# Minibinder variants against a Treponema YokE-like PH domain protein

The target was a YokE-like PH domain-containing protein from Treponema.

Target sequence: MNEERKQFFIELEKKIGDAVEELEFVCINADKKTYAALSLVSSRSELWGLLVFCAHGLYFYVSPSENFMAQMFREMTHGKKPSEQLIDFGRIEAFETELPPKKWYNIFFTDVKHRVDASFALEKNRYYFTMTTLAPAAGVQERIQKKLRGISAST

Starting binder: QYKKLTEDEVESVISALFRAVLELLNNGTKDPEAAEKAVERTLKERNVNVSYFRSYIFIILIVVEEN

Computed backbone of the complex, before any changes:
Amino acid sequence: MNEERKQFFIELEKKIGDAVEELEFVCINADKKTYAALSLVSSRSELWGLLVFCAHGLYFYVSPSENFMAQMFREMTHGKKPSEQLIDFGRIEAFETELPPKKWYNIFFTDVKHRVDASFALEKNRYYFTMTTLAPAAGVQERIQKKLRGISAST
Amino acid sequence: QYKKLTEDEVESVISALFRAVLELLNNGTKDPEAAEKAVERTLKERNVNVSYFRSYIFIILIVVEEN
């Protein structure tokens, strides 16, 4: 498993072009115009992908690579190819994240503890979307903020 | 005997795997074995071949180990 893990990261770094530090599994929820503004394509409001913390960027990567994930997906879906998509959130103008407001009743709602609210600017408009994170959102949102500050300091 | 899944069926399975492990992490469980068992149970309940989702299982376990 350690060797398979090493190969996975090698292939992912090759596809992204940046050294991978951490992964998170997220589901973006957005409307069609927001996906277009992100330069992402989704036929649904939900879009599953990897949030990849890299040395020089913060990426959202959709669909498995041409390795084992792409082969498995094609076999399961009558040969329909998944569209590989990659964007760098670090290059998006005024990209902001926040946690949902902390209310006492929110401790009873699992989805709220795993939601990050996001927004960004494009051509005088502000667009909004959410991310549902596999790990608890507080830690993920903190890592996003730290990465974005680090990217901004380097450029 | 494995049926081919539609795109919507694949998305539904991924969502179910995601939520099963999300519940574990939300409760403070960071044990990869518990996550693997939850994933296997979810796939068996949906009557899908575990090997077809191995990549997603692998990604999920990486996230569990990181947190």

All structures and binding outcomes here were predicted by computer, not measured.

## The surface around target Phe8 and Trp48

Once isoleucine 59 was changed to leucine, the binder was predicted to grip the target far more loosely than the starting design did. Ile59, in helix 3, had nestled against target Phe8, Phe25 and Leu50. With leucine, the binder could not be placed reliably. The two side chains are equally large and oily but branch differently, so shape probably mattered here.

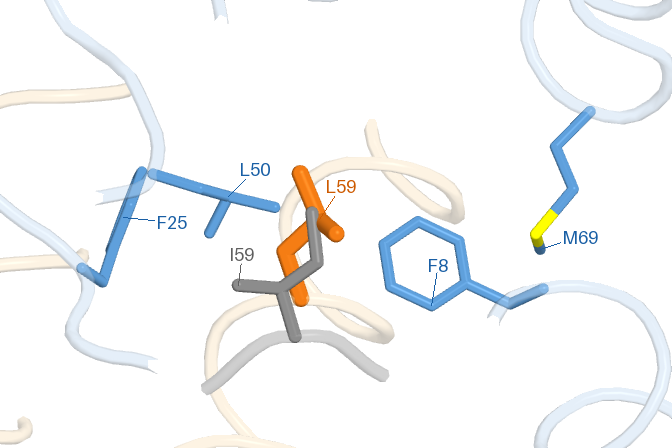
Binder isoleucine 59 (gray) to leucine (orange), with target Phe8, Phe25, Leu50 and Met69 in blue. Here and below, any dashes link polar atoms that lie close in one sampled model; the text follows the consensus of the predictions, so the two can differ.

Glutamate 11 to glutamine, in helix 1, was expected to lower affinity. Glu11 had lain against target Arg44 and hydrogen-bonded to Trp48, whereas the variant's position on the target was uncertain. Glutamine keeps the shape but drops the negative charge, which may have been useful beside the arginine.

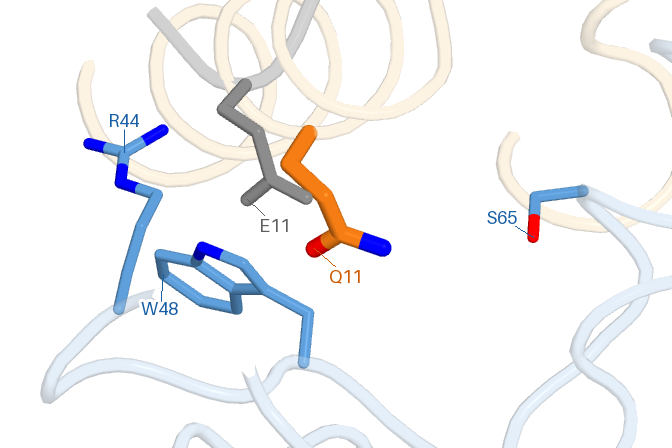
Binder glutamate 11 to glutamine, with target Arg44, Trp48 and Ser65.

For isoleucine 62 to valine, predicted binding was lower. From helix 3, Ile62 had reached target Phe8, Phe9 and Leu23. The shorter valine kept Phe9 and Leu23 but lost Phe8, which may account for the decline. The starting design remained the current lead.

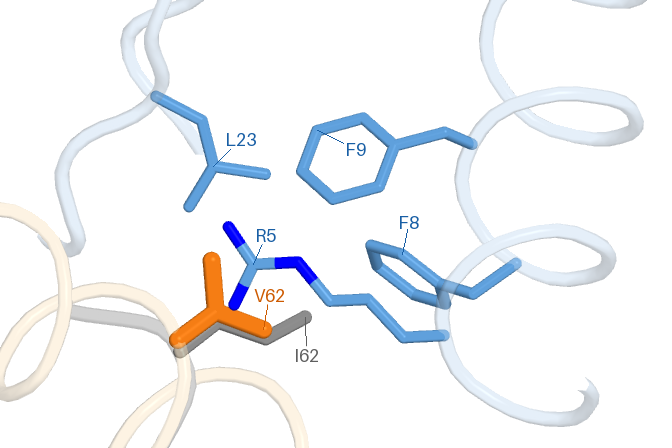
Binder isoleucine 62 to valine, with target Arg5, Phe8, Phe9 and Leu23.

With isoleucine 14 changed to lysine, binding would probably be improved, and this variant became the current lead. Both side chains leaned from helix 1 onto target Trp48. Lysine can lay its carbon chain along a ring while its charged tip stays in water. Helix 3 also resettled: binder Ser55, Tyr56 and Val63 gained target Glu66, Trp48 and Phe25 respectively, while binder Ile59, Ile60 and Ile62 lost target Phe8, Leu134 and Leu23. This exchange gave no single clear cause for the gain.

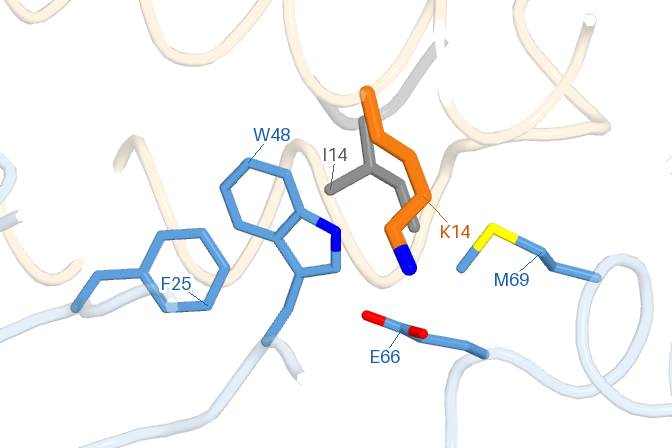
Binder isoleucine 14 to lysine, with target Phe25, Trp48, Glu66 and Met69.

## Target Lys113 and the face around Phe25

The outcome of asparagine 26 to aspartate together with tyrosine 56 to phenylalanine was a large gain in predicted binding, and both mutations were carried forward. In helix 1, Asn26 had rested against target Thr110 and His114. Asp26 kept His114 and used its negative charge to form a salt bridge with Lys113. In helix 3, Phe56 met target Phe25 and Trp48 just as the tyrosine had, without a hydroxyl to accommodate. Either mutation, or both, could have been responsible.

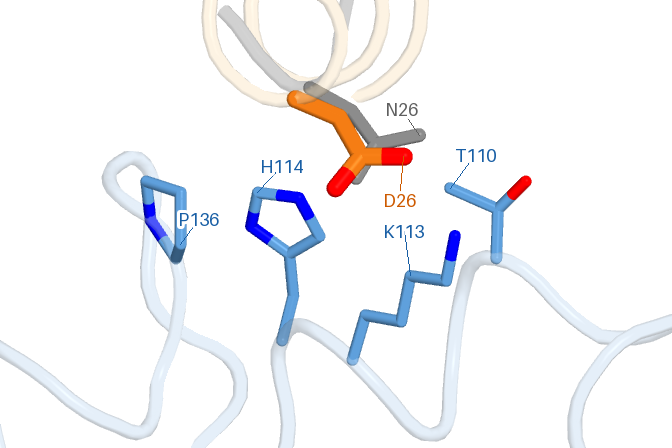
Binder asparagine 26 to aspartate, with target Thr110, Lys113, His114 and Pro136.

Applied to the current lead, phenylalanine 56 to methionine disfavored binding in the model. Methionine still reached target Phe25 and Trp48, but binder Val63 lost touch with Phe25. The cost may have come from that shift nearby, since position 56 kept its own partners.

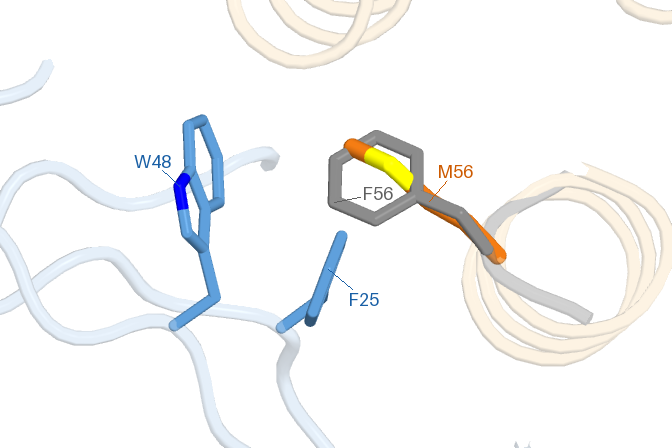
Binder phenylalanine 56 to methionine, with target Phe25 and Trp48.

Once phenylalanine 56 became isoleucine and valine 63 became alanine, the modelled grip was far looser than the current lead's. Ile56 kept target Phe25 but no longer reached Trp48. Further along helix 3, Val63 had sat against target Glu24, Phe25 and Leu134, whereas alanine only grazed Leu23, Phe25 and Leu134. Binder Phe58 picked up target Arg5, but both smaller side chains probably left hydrophobic surface poorly covered.

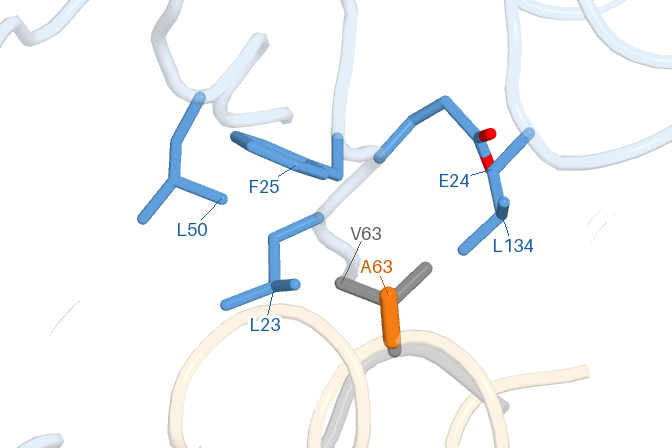
Binder valine 63 to alanine, with target Leu23, Glu24, Phe25, Leu50 and Leu134.

Phenylalanine 58 to tyrosine was expected to leave affinity essentially intact, and it was not kept. This helix 3 ring held on to target Glu4 and Phe8 but gave up Met1 and Met69, while binder Ile62 lost target Arg5. Those lost contacts appeared dispensable, and the added hydroxyl was tolerated.

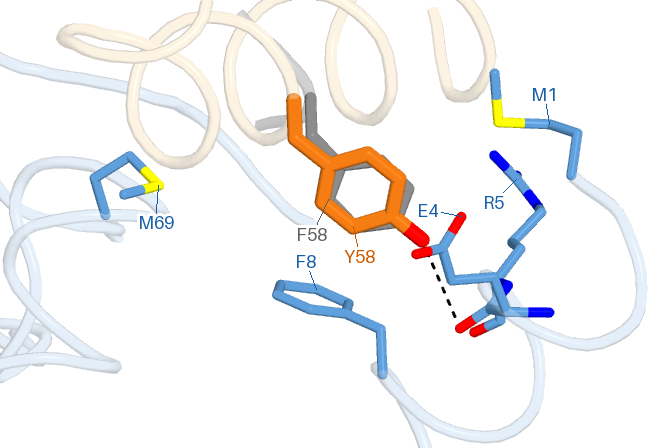
Binder phenylalanine 58 to tyrosine, with target Met1, Glu4, Arg5, Phe8 and Met69.

For glutamate 23 to asparagine combined with valine 63 to phenylalanine, computed binding was much lower. Binder Glu23, in helix 1, had only brushed target Thr110, and asparagine found no lasting partner. Phe63 kept target Glu24 and Leu134 and added Leu23 and Ala135, but lost Phe25. Binder Glu11 also came near the like-charged target Glu46. The ring may have been too bulky for valine's niche, though it was not tested alone.

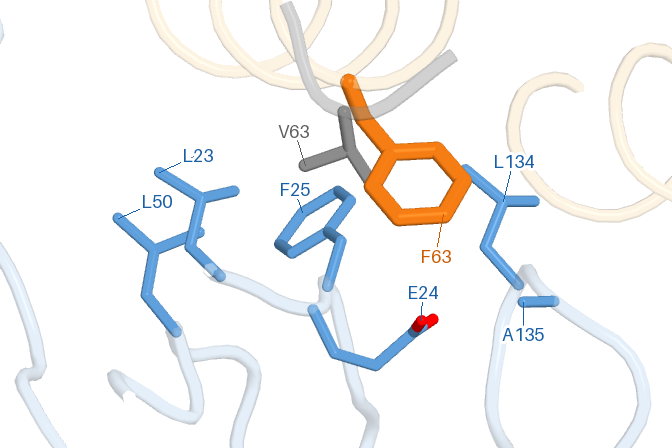
Binder valine 63 to phenylalanine, with target Leu23, Glu24, Phe25, Leu50, Leu134 and Ala135.

With glutamate 7 changed to glycine and phenylalanine 18 to lysine, both in helix 1, binding would probably be severely compromised. Glu7 had merely skimmed target Ser43 and Arg44, and glycine still skimmed Arg44. Phe18 had spanned target Phe25, Trp48, Thr132, Thr133 and Leu134, of which lysine retained only Trp48 and Thr132. Binder Ser55 gained target Ser65. Replacing a broad ring with a charge in a largely oily site was the likelier cause, although glycine can also weaken a helix.

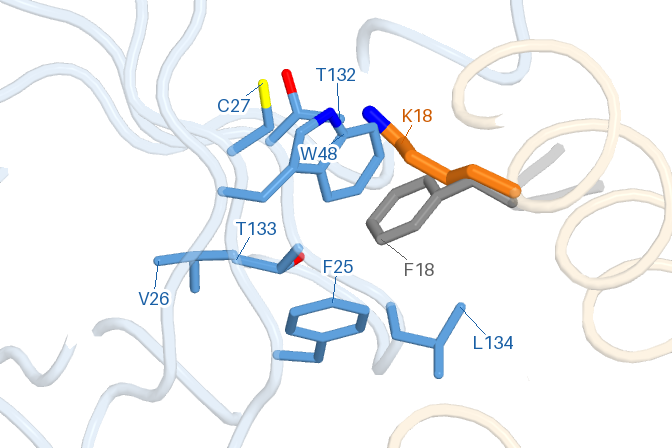
Binder phenylalanine 18 to lysine, with target Phe25, Val26, Cys27, Trp48, Thr132, Thr133 and Leu134.

## The edges near target Arg5, Arg44 and Asp111

The outcome of glutamate 66 to glutamine was no real change in predicted binding. At the end of helix 3, binder Glu66 had formed a salt bridge with target Arg5 and touched Phe9. Glutamine instead lay against target Glu22 and Leu23, hydrogen-bonding to the Leu23 backbone, while binder Lys14 gained a salt bridge to the target's own Glu66. The gains and losses may have balanced, and the current lead stayed in place.

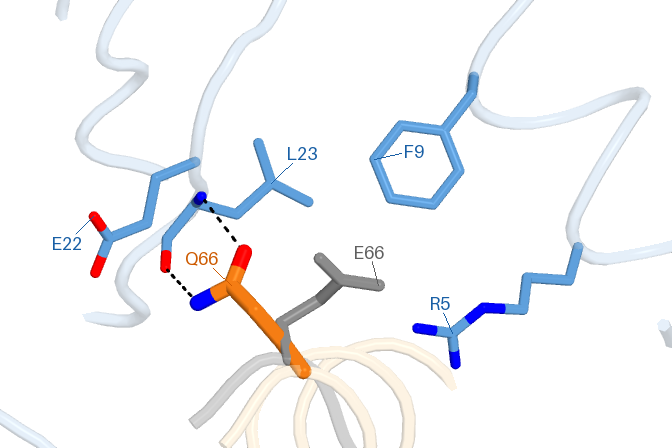
Binder glutamate 66 to glutamine, with target Arg5, Phe9, Glu22 and Leu23.

Applied to the current lead, arginine 19 to lysine was about neutral for modelled binding and was set aside. Arg19, in helix 1, had formed a salt bridge with target Asp111, which the shorter lysine only just reached. The bridge seemed to add little, as is common where water competes for charged groups.

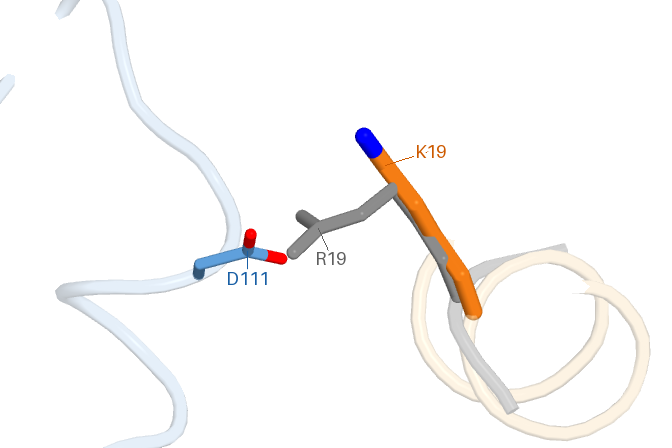
Binder arginine 19 to lysine, with target Asp111.

Once serine 15 was changed to isoleucine, the binder was predicted to hold on about as tightly as the current lead, which it did not replace. Both helix 1 side chains made only glancing contact with target Trp48, so the extra hydrophobic bulk apparently found little to cover. Binder Glu11 also drew near the negatively charged target Glu46.

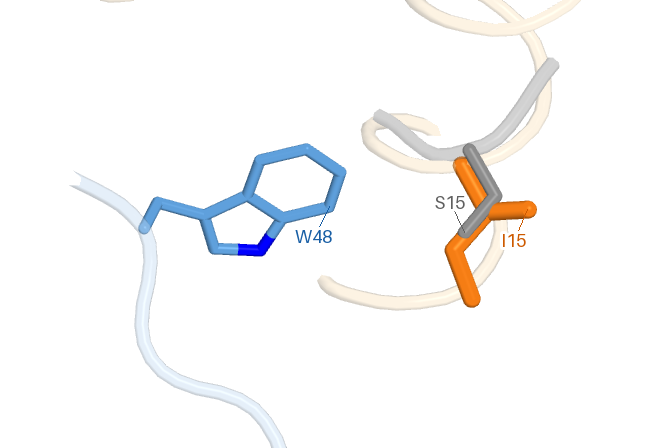
Binder serine 15 to isoleucine, with target Trp48.

Aspartate 8 to glutamate was expected to leave affinity much as it was, and it was not adopted. Early in helix 1, Asp8 had formed a salt bridge with target Arg44, which the longer glutamate only grazed. A new bridge between binder Lys14 and target Glu66 may have compensated.

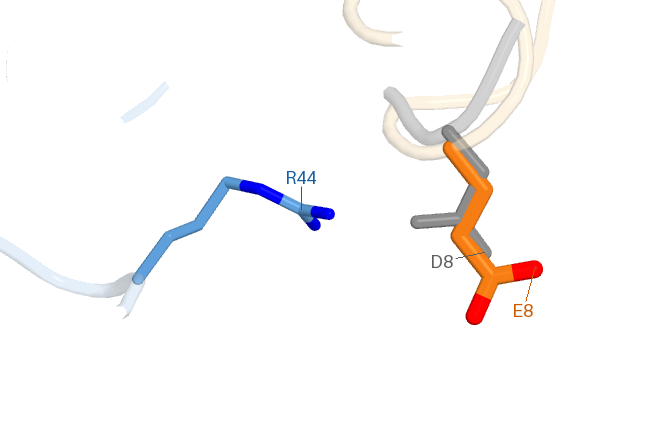
Binder aspartate 8 to glutamate, with target Arg44.

For isoleucine 62 to valine, now made in the current lead, predicted binding was steady, and the isoleucine stayed. Ile62 had touched target Arg5, Phe8 and Phe9. This time valine kept both rings, and binder Glu65 took up contact with target Arg5. Since the same mutation had lost Phe8 and fared worse in the starting design, reaching that ring may have mattered more than side-chain length.

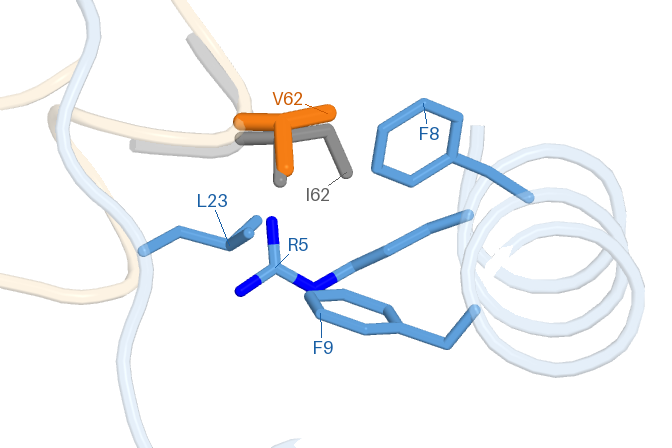
Binder isoleucine 62 to valine, with target Arg5, Phe8, Phe9 and Leu23.

## Around target His114, Leu134 and Trp48

With leucine 22 changed to glutamine, binding would probably be improved, and the variant became the current lead. Like the leucine, this helix 1 glutamine rested against target His114 and Leu134, but its amide also hydrogen-bonded to the backbone of Thr133. Binder Glu7 gained a salt bridge with target Arg44 as well. Adding a polar bond without giving up packing plausibly explained the gain.

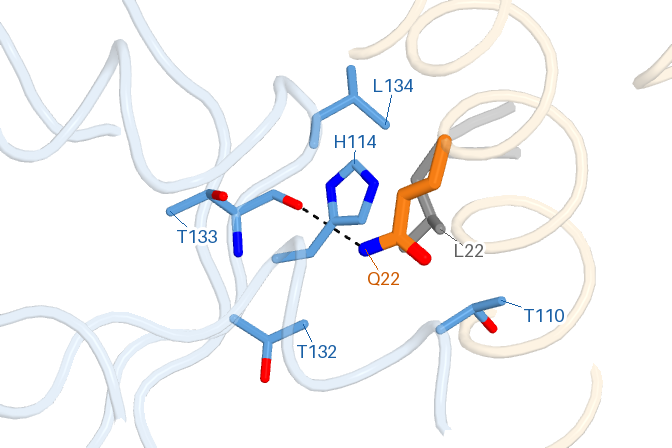
Binder leucine 22 to glutamine, with target Thr110, His114, Thr132, Thr133 and Leu134.

The outcome of valine 21 to leucine with aspartate 26 to tyrosine, both in helix 1, was a loss of predicted binding. Val21 had sat against target Leu134, which leucine only brushed despite its greater size. Asp26, by then hydrogen-bonded to target His114, gave way to a ring lying against Lys113 and Pro136. The bridge from binder Glu7 to target Arg44 also disappeared amid other shifts. Poorer packing and lost polar bonds could both have contributed.

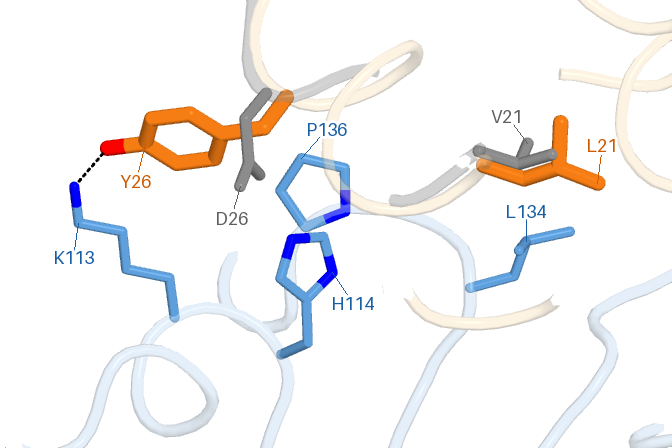
Binder valine 21 to leucine and aspartate 26 to tyrosine, with target Lys113, His114, Leu134 and Pro136.

Applied to the current lead, now carrying Gln22, phenylalanine 56 to methionine was roughly neutral for computed binding and was not kept. Methionine again met target Phe25 and Trp48. Binder Phe18 gained target Val26, while binder Ser55 lost target Asn67 and binder Asn67 lost its hydrogen bond to target Arg143. Unlike in the earlier methionine variant, binder Val63 did not lose target Phe25, which may explain the milder result.

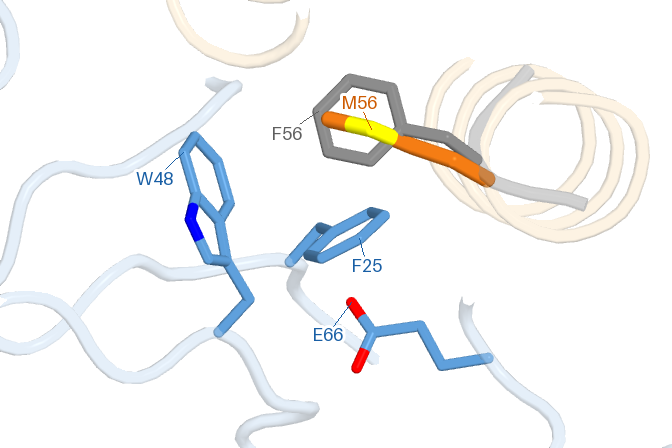
Binder phenylalanine 56 to methionine, with target Phe25, Trp48 and Glu66.

## What this target wants

The best design carried isoleucine 14 to lysine, leucine 22 to glutamine, asparagine 26 to aspartate and tyrosine 56 to phenylalanine. Its interface was modelled with confidence, and its predicted binding was far better than the starting design's.

Final binder: QYKKLTEDEVESVKSALFRAVQELLDNGTKDPEAAEKAVERTLKERNVNVSYFRSFIFIILIVVEEN

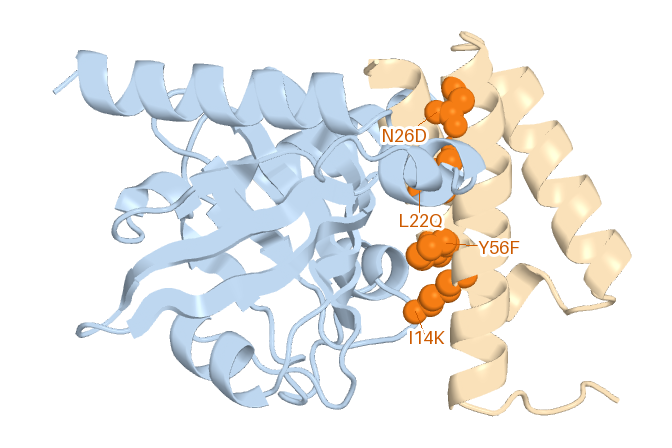
The final complex, with the target pale blue, the binder pale orange and the side chains that differ from the start as orange spheres.

The predictions favored closely fitted hydrophobic side chains over target Phe25, Trp48 and Leu134: binder Phe18 and Val21 from helix 1, and Phe56, Ile59 and Val63 from helix 3. Beside these, they favored an aromatic ring at binder position 58 and a branched side chain at 62 that reached target Phe8. Methionine at 56 and valine at 62 were tolerated only in some backgrounds.

Around this core, the predictions favored binder Glu11 by target Arg44 and Trp48, Lys14 along Trp48, and Gln22 bonded to the Thr133 backbone. Binder Asp26 appeared to suit target Lys113 and His114, though it was never tested alone. Binder positions 8, 15, 19 and 66 accepted the substitutions tried.

The predictions argued against leucine at binder position 59 and against removing the charge at 11. On the less direct evidence of paired mutations, they also argued against lysine at 18, isoleucine at 56, leucine at 21, tyrosine at 26, and either shrinking or enlarging Val63.